Ubiquitin-fold modifier-conjugating enzyme 1 minibinder: going through the changes one candidate at a time

The target is ubiquitin-fold modifier-conjugating enzyme 1, and the binder is an 84-residue minibinder.

Target sequence: MSSEGAVDHLPSMKYLAGPRDKVDWENRLTEEFLALINICESNKNEGKDWFTIEPTADGLKWSGKCWFYHEMKKYEFDYEFELPVSYPLTPPEILIPSLDGKTAKMYRGGAICMTDHFYPLWKKHVPKFGIIHALVLGLAPWLAAEVPDLVGKNLI
Starting binder, the first template: KEDLEDVFDRLMKLKSSLPGNPNGGIFFTIFEFEYNIIKDDDDDDDDEDLIRMLESMKRYFSNFDDFDDFREVFEEFIEELRNQ

Modelled complex:
């Protein structure tokens, strides 16, 4: 591992295993944790944090804080998701309950509406995509698009 | 692939313009993931994937005046790919 550019060590999950797959799920969950830890540590070392995350012990329920800056102000939200039974074939549905009903880009109950790009990309790359990809390719673009609009409408 | 590496190289040279932008981590994390996904994908629709990626990045950051240089780079490459 002499260079990331030469080896491409960005997260890529190997186990096609869901919560009911026992030992293989434990291996998959370990991959998920390592990817999240590496990105969180890299972000902290560069002063570029934008989320925190933690799971329940069984790895089925996840929650954290995320934030985005607009006009030099920090907007912070609690987010959460549960892994679907078919995970990782189906990506998690990420909820931001405090914003429920405030934007058209959200389903009832606070589940964010991912961009049209996200779901085809996820499907094409099963099992390589994991929770970090749902955050980076789903949640992060949503924040970038929606926080400025919500602020402009005085809803946050 | 060479077009994608050119986009990546130009954007990484512009990365230094974002140290004072508090959203820099979000922007470059999204771009690095998208870039490596396309780079590692060997299927026949690389040009369509690259256009989709560039259009998505433009949409993600449409409200960031600080990203105008990035937007110009993306528009140049999208036009080049569409004129092949």

Every structure and every effect on binding described here was computed by a structure prediction model scoring the interface; nothing was measured in a lab.

The first candidate carried two changes in the binder, Asn23 to Ala and Ile26 to Leu. Versus the template, this double variant is probably the weaker binder, and by a large margin, so the template stayed as it was. Both residues sit at the start of the binder's second helix. Asn23 had packed on the target's Phe68 and Tyr69, with its side chain hydrogen bonded to the backbone of Tyr69, while Ile26 packed on the target's Trp50 and Phe68. The model could not place the new version reliably. Alanine cannot make that side-chain hydrogen bond, which may be part of the reason, but the two changes were not separated.

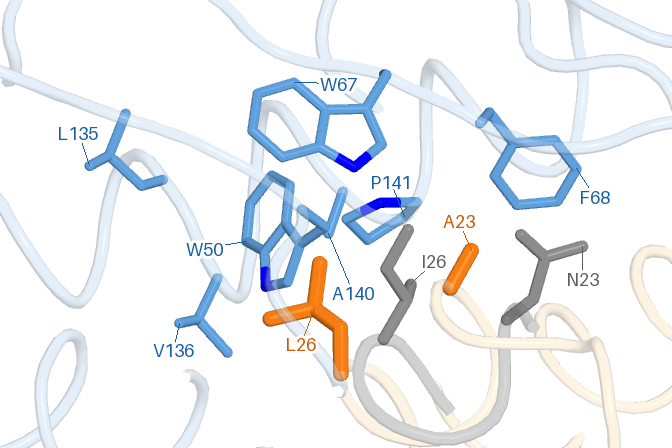
Close-up of Asn23 to Ala and Ile26 to Leu, laid onto the earlier design's pose, with the old side chains in gray, the new ones in orange and target residues including Trp50, Phe68 and Val136 in blue. In every panel, a dashed line is a polar contact in that particular model; some don't hold up in repeat predictions, and the text doesn't count them.

Next came Pro22 to Asp together with Asn23 to Phe. Versus the template, this pair is predicted to bind far worse, and it was not carried forward. Pro22, in the loop just before helix 2, had packed on the target's Tyr69, next to the Asn23 contacts described above. No trustworthy pose came back for the variant. Phenylalanine is aromatic and could in principle suit Phe68 and Tyr69, but it has no polar group to replace asparagine's hydrogen bond. That is a plausible cause, though the charge introduced at position 22 could also matter.

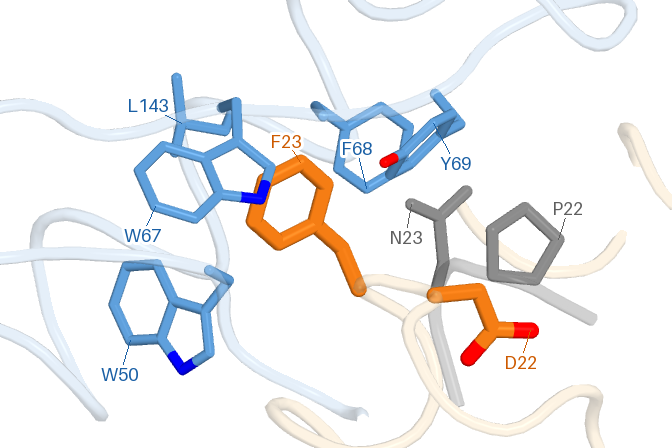
Close-up of Pro22 to Asp and Asn23 to Phe, laid onto the earlier design's pose, near the target's Trp50, Phe68 and Tyr69.

The third candidate had one change, Glu32 to Ala, in the middle of helix 2. Predicted binding verdict for Ala32 in the binder: much worsened. The template was kept. Glu32 had only grazed the target's Leu10, so there was little direct contact to lose, yet the model no longer settled on a believable complex. The contacts do not explain a drop of that size.

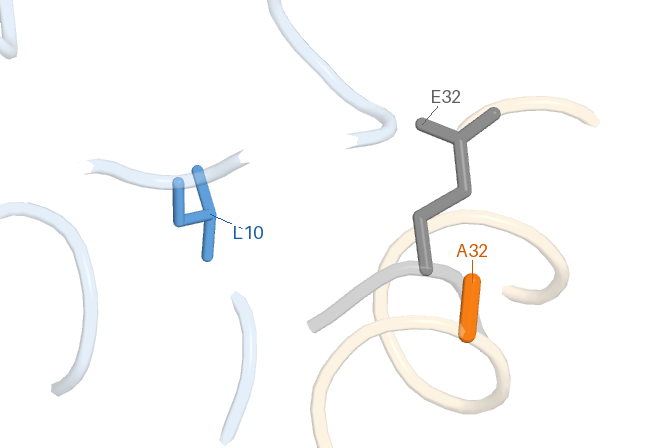
Close-up of Glu32 to Ala beside the target's Leu10.

Another candidate combined Gly24 to Asp, Phe33 to Asn and Ser56 to Ala. Versus the template, the triple variant is probably a far weaker binder, and the template did not change. Gly24 and Ser56 had made only marginal contact, with the target's Lys48 and His117 respectively. Phe33, on helix 2, was much more involved, packing on the target's Leu10, Pro11, Ile39, Ile132, His133 and Val136. The variant's pose was too uncertain to read. Putting a polar asparagine among mostly greasy neighbors is the likeliest problem, but the trial does not isolate it.

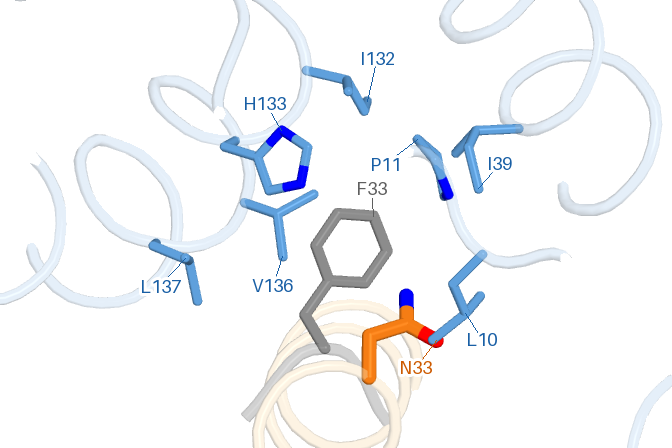
Close-up of Phe33 to Asn, laid onto the earlier design's pose, among the target's Leu10, Ile39, Ile132, His133 and Val136.

Then Thr29 to Phe was tried alone. Versus the template, Phe29 is predicted to bind far worse, so threonine stayed. Thr29 faces the target from helix 2 and had packed on Val136. With phenylalanine there, the model lost confidence in how the two proteins fit together. Since this was a single change, the loss belongs to it, and my inference is that the much larger side chain does not fit where the small threonine did.

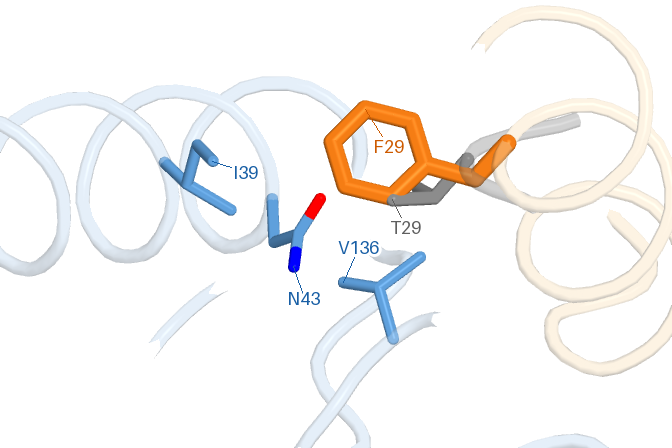
Close-up of Thr29 to Phe near the target's Ile39, Asn43 and Val136.

The following candidate paired Phe8 to Tyr on helix 1 with Glu34 to Tyr on helix 2. Predicted binding verdict for the two tyrosines in the binder: improved. This candidate became the new template. Phe8 had no lasting contact with the target, whereas Tyr8 packed on its Val7. Glu34 had hydrogen bonded to the target's His117 and packed on His117 and Leu137; Tyr34 gave up the histidine and kept Leu137. Elsewhere, the binder's Lys15 gained a salt bridge with the target's Glu46, and Phe27 packed on Phe68. An aromatic ring probably suits Leu137 better than a charged carboxylate, though the credit is shared between the two changes.

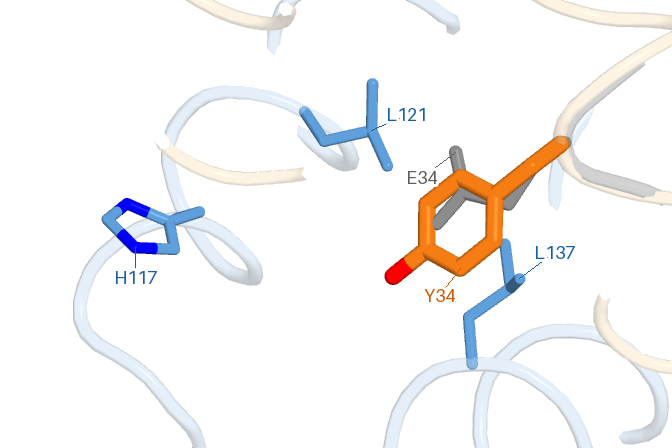
Close-up of Glu34 to Tyr near the target's His117, Leu121 and Leu137.

On that new template, three changes came together: Gly25 to His, Glu32 to Lys and Asp41 to Glu. Versus the template, the triple variant is probably the stronger binder, and all three changes were carried forward. Gly25, near the start of helix 2, had little more than brushed the target's Lys48. His25 hydrogen bonded to the target's Asn43 and Glu46 and packed on Lys48. Residue 32 still made only slight contact with Leu10, and residue 41 lost its faint contacts with Lys124 and His125. Phe27 also stopped packing on Phe68. The new polar contacts of His25 are the most visible gain, but the trial cannot assign the credit.

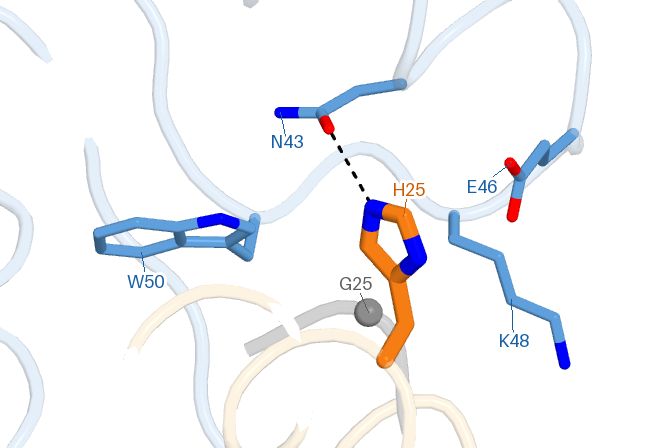
Close-up of Gly25 to His near the target's Asn43, Glu46, Lys48 and Trp50.

The next candidate changed Lys13 to Pro, Lys39 to Arg and Asp40 to Gly. Versus the template, this trio is predicted to bind worse, and the template was retained. Neither Lys13 on helix 1 nor Lys39 near the end of helix 2 had been in steady contact with the target, and their replacements did little more. Asp40, however, had formed a salt bridge with the target's Lys128, and glycine has no side chain to form one. Losing that charge pairing probably hurt, although a proline inside helix 1 could have done harm too.

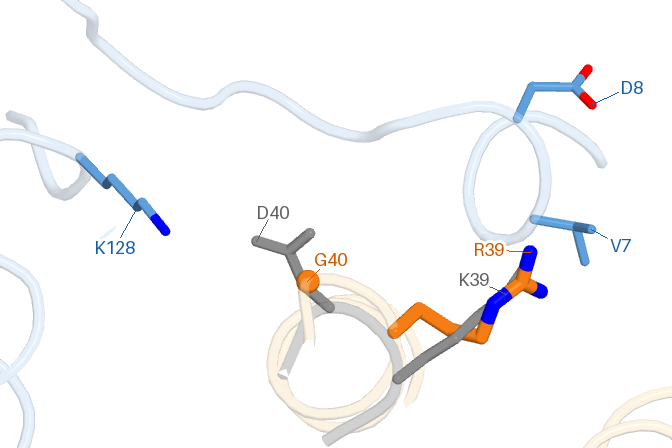
Close-up of Lys39 to Arg and Asp40 to Gly near the target's Val7, Asp8 and Lys128.

Tyr8 to Arg was then tested by itself. Predicted binding verdict for Arg8 in the binder: worsened. Tyr8 was kept. In the current template this helix 1 residue only lightly touched the target's Ala6, and arginine had no steady contact at all. His25 also lost its hydrogen bond to Glu46, some way off. A charged side chain seems to suit this spot less well than an aromatic one, but the direct contacts are too thin to say much more.

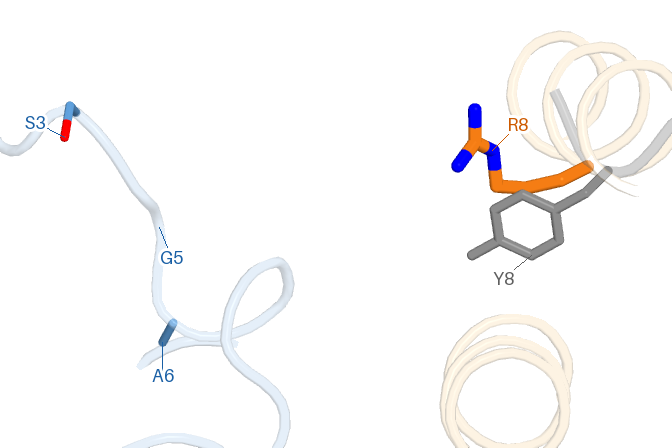
Close-up of Tyr8 to Arg near the target's Ser3, Gly5 and Ala6.

Another triple followed: His25 to Phe, Tyr34 to Phe and Arg52 to His. Versus the template, the combined variant is probably the weaker binder, so none of it was kept. Phe25 still packed on the target's Asn43, Glu46 and Lys48 but without histidine's hydrogen bonds. Phe34 kept its packing on Leu137. On helix 3, His52 lost the contact Arg52 had made with His117. There were new contacts from Phe27, Ser56 and Met57, while Lys15 lost its salt bridge with Glu46 and Tyr60 its packing on Ala144. Polar surroundings at position 25 probably favor a side chain that can hydrogen bond, though three changes share the blame.

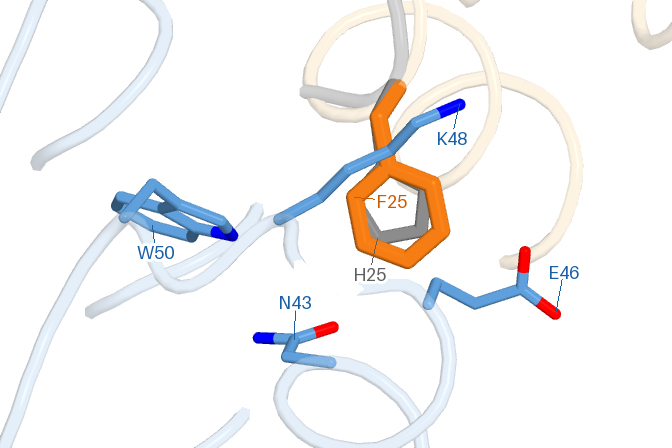
Close-up of His25 to Phe near the target's Asn43, Glu46, Lys48 and Trp50.

Asp9 to Asn, Lys32 to Met and Ile37 to Leu were combined next. Versus the template, this candidate is predicted to bind about equally well, which was not enough to replace it. Asp9 had barely met the target's Ser3, and Asn9 did not hold even that. Met32 packed on Val7. Leu37 exchanged Leu121 for Leu10 while keeping His125 and Phe129. Tyr34 picked up Leu121, but Lys15 lost its salt bridge with Glu46, and Leu50 and Arg52 each lost a contact. Gains and losses may simply have cancelled out.

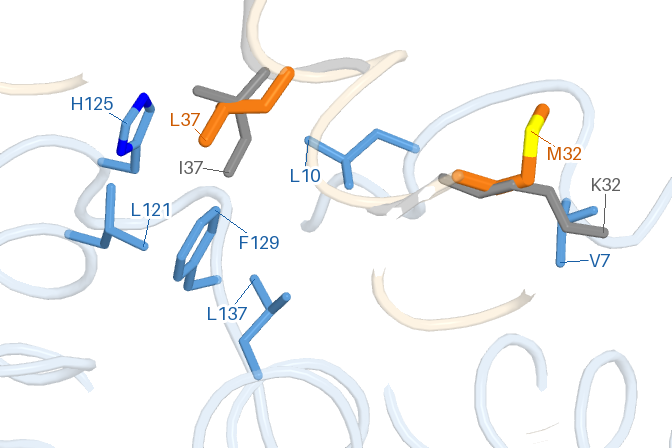
Close-up of Lys32 to Met and Ile37 to Leu near the target's Val7, Leu10, Leu121, His125 and Phe129.

Lys32 to Leu was then made alone. Predicted binding verdict for Leu32 in the binder: worsened. Lysine remained in the template. Lys32 had hardly touched Leu10, whereas Leu32 packed on both Val7 and Leu10 of the target. Tyr34, Met57 and Phe61 gained contacts as well, while Arg52 lost His117 and Tyr60 lost Ala144. On paper that looks like a fair trade, so the contacts do not account for the result. More greasy packing is not automatically better.

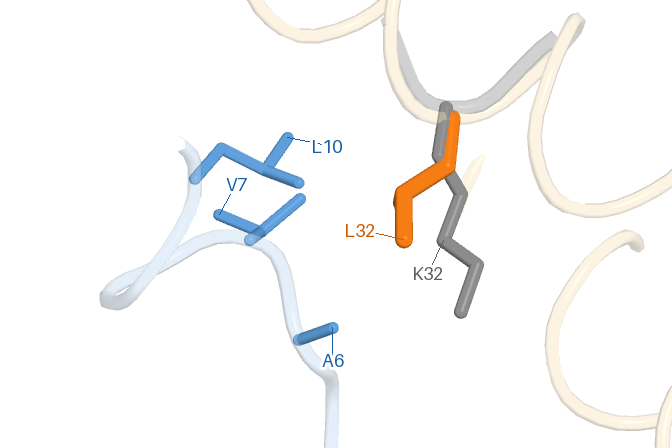
Close-up of Lys32 to Leu near the target's Ala6, Val7 and Leu10.

The next candidate held Asp9 to Gln, Asn23 to Met and His25 to Ala. Versus the template, this triple variant is probably a much weaker binder, and it was dropped. Asp9 was a minor contact. Asn23 was still hydrogen bonding to the backbone of the target's Tyr69, and His25 to Asn43 and Glu46. Neither methionine nor alanine has a side chain suited to replacing those bonds, which may be why the model could not dock the variant with confidence. Which loss mattered more is unknown.

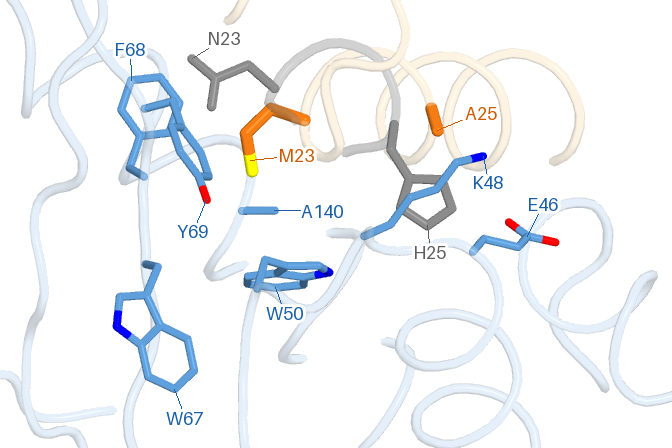
Close-up of Asn23 to Met and His25 to Ala near the target's Glu46, Lys48, Phe68 and Tyr69.

Asn21 to Gln and Phe33 to Val came as a pair. Versus the template, they are predicted to bind worse, and the template held. Asn21, in the loop before helix 2, had only skimmed the target's Lys48, and Gln21 made no steady contact. Phe33 had packed on seven target residues; Val33 kept just Leu10 and Leu137, losing Pro11, Ile39, Ile132, His133 and Val136. Lys15's salt bridge with Glu46 went too. Valine is greasy but probably too small to fill the space, with the caveat that position 21 changed as well.

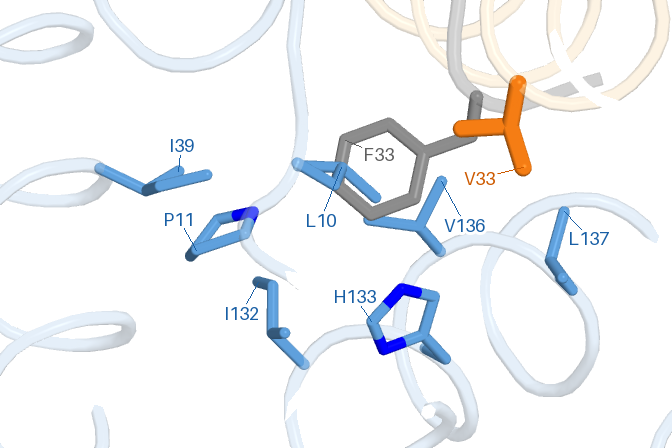
Close-up of Phe33 to Val among the target's Leu10, Pro11, Ile39, Ile132, His133, Val136 and Leu137.

Tyr8 to Glu was another single change. Predicted binding verdict for Glu8 in the binder: much worsened. Tyrosine stayed. Its contact with the target's Ala6 was slight, and with glutamate the model had no dependable pose to offer. Like arginine, glutamate swaps an aromatic ring for a charge, which this position seems to tolerate poorly. The size of the drop is still more than the contacts explain.

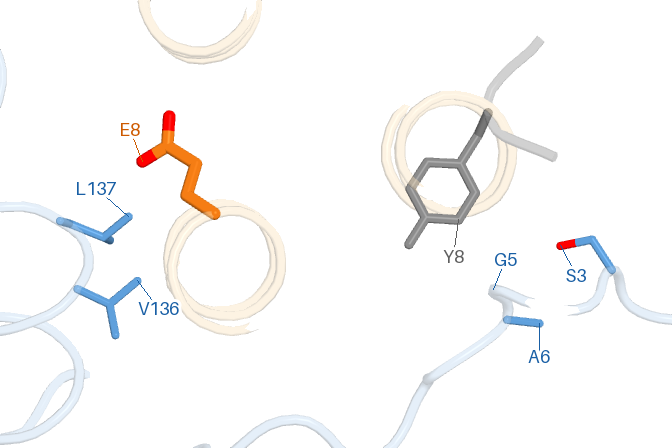
Close-up of Tyr8 to Glu, laid onto the earlier design's pose, near the target's Ser3, Gly5, Ala6, Val136 and Leu137.

Next, Lys13 to Gln, Asn23 to Ser and Asn63 to Pro were introduced together. Versus the template, the resulting variant is probably a far weaker binder, and the template was unchanged. Lys13 had no steady contact, and Asn63, in the loop after helix 3, only lightly met the target's His70, Ala144 and Pro148. Asn23 had the substantial role, at Phe68 and Tyr69. Serine is polar but shorter, so it may not reach the same hydrogen bond. The predicted placement was too unsure to check this, and the other two changes remain possible causes.

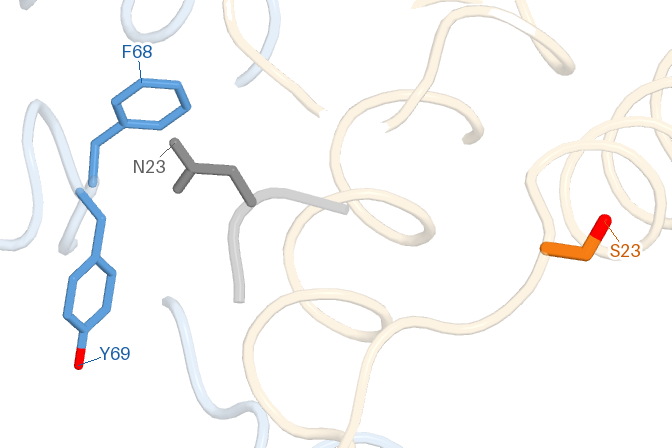
Close-up of Asn23 to Ser, laid onto the earlier design's pose, near the target's Phe68 and Tyr69.

Phe33 to Tyr went in alone. Versus the template, Tyr33 is predicted to bind worse, so phenylalanine was retained. The binder shifted on the target's surface. Tyr33 packed on Leu10, Phe129, His133 and Leu137 but lost Pro11, Ile39, Ile132 and Val136. Lys15 and His25 both lost their contacts with Glu46, and Ile26 came away from Phe68. The added hydroxyl is probably unwelcome in such a greasy pocket.

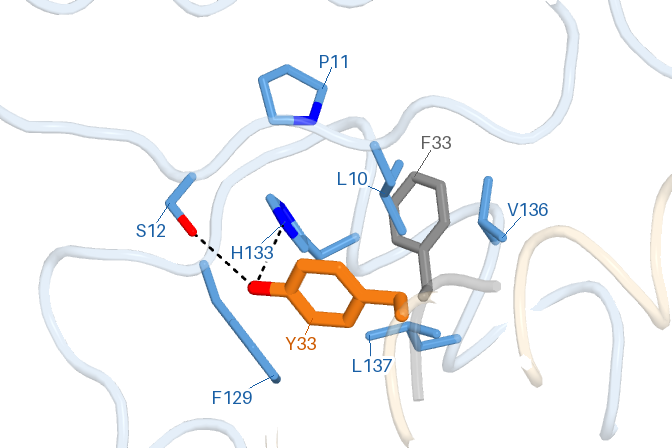
Close-up of Phe33 to Tyr near the target's Leu10, Pro11, Phe129, His133, Val136 and Leu137.

A further candidate joined Tyr34 to Asn with Lys39 to Ser. Predicted binding verdict for this pair in the binder: much worsened. Neither change was kept. Tyr34 had packed on the target's Leu137, while Lys39 had no steady contact. The model gave no pose worth interpreting. Exchanging an aromatic ring for a small polar group beside a leucine is the likelier fault, but the pair was not split.

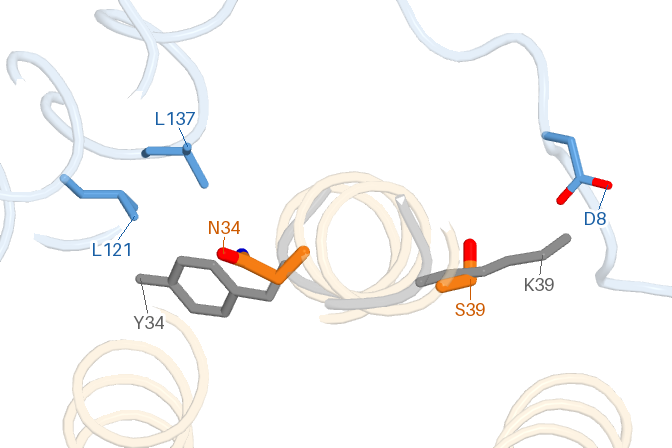
Close-up of Tyr34 to Asn and Lys39 to Ser, laid onto the earlier design's pose, near the target's Asp8, Leu121 and Leu137.

Asn36 to Gly, on helix 2, was tried alone. Versus the template, the Gly36 variant is probably the stronger binder, and it became the new template. Asn36 had packed on the target's Leu10, which glycine only just reaches, and Met53 on helix 3 lost its packing on Leu121. Glycine also tends to loosen helices, so neither the contacts nor general chemistry accounts for this gain.

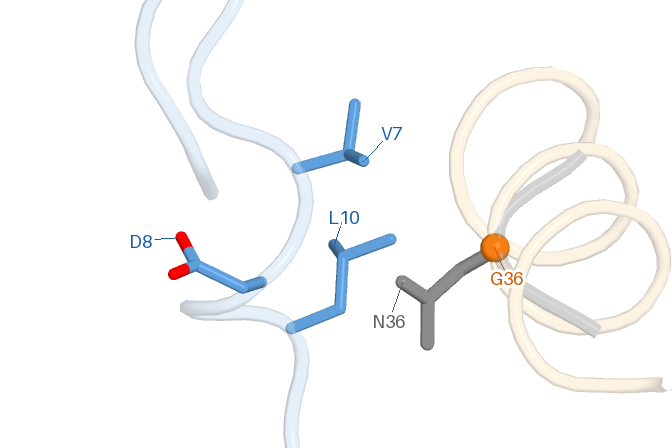
Close-up of Asn36 to Gly near the target's Val7, Asp8 and Leu10.

That Gly36 candidate was the overall best. It combines Phe8 to Tyr, Gly25 to His, Glu32 to Lys, Glu34 to Tyr, Asn36 to Gly and Asp41 to Glu, and it is predicted to bind far better than the starting design, with a confident modelled interface.

Final sequence: KEDLEDVYDRLMKLKSSLPGNPNGHIFFTIFKFYYGIIKDEDDDDDDEDLIRMLESMKRYFSNFDDFDDFREVFEEFIEELRNQ

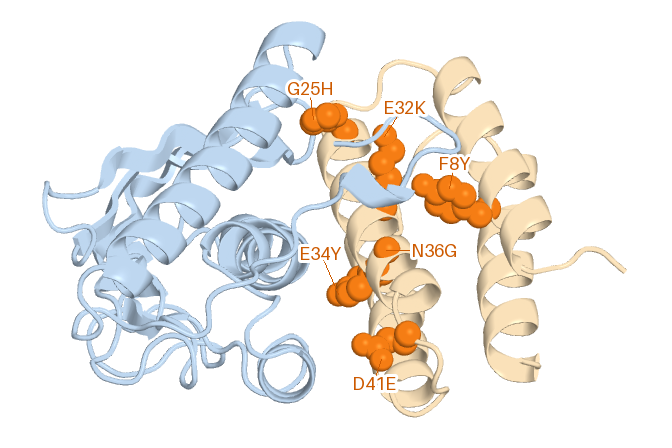
The whole final complex, with the target in pale blue, the binder in pale orange and the side chains that differ from the start as orange spheres.

So what does this target seem to want? The predictions favor a binder whose second helix carries most of the interface. Position 33 should be phenylalanine, filling the greasy pocket around the target's Leu10, Ile39, Ile132 and Val136; asparagine, valine and tyrosine all did worse there, though only tyrosine was tested alone. Position 23 should probably stay asparagine, for its hydrogen bond to the backbone of Tyr69. Four replacements fared far worse, always alongside other changes. Position 29 wants to stay small, since phenylalanine alone was very damaging.

At position 25, histidine looks well matched to Asn43 and Glu46, and at 34 an aromatic ring looks right against Leu121 and Leu137, but both rest on combined changes. Position 8 favors tyrosine over either charge tested. Acidic residues facing Lys124 and Lys128 are worth keeping; Asp40 was only removed in company, and the partners of Lys124, Asp46 and Asp49, were never tested. Ile26 and Ile30 supply greasy packing in the final model, but Ile30 was never changed. Positions 32 and 36 are reminders to be humble: lysine at 32 was preferred to leucine despite fewer contacts, and glycine at 36 helped for no visible reason. Above all, avoid polar or undersized side chains in the position 33 pocket, bulk at 29 and charge at 8.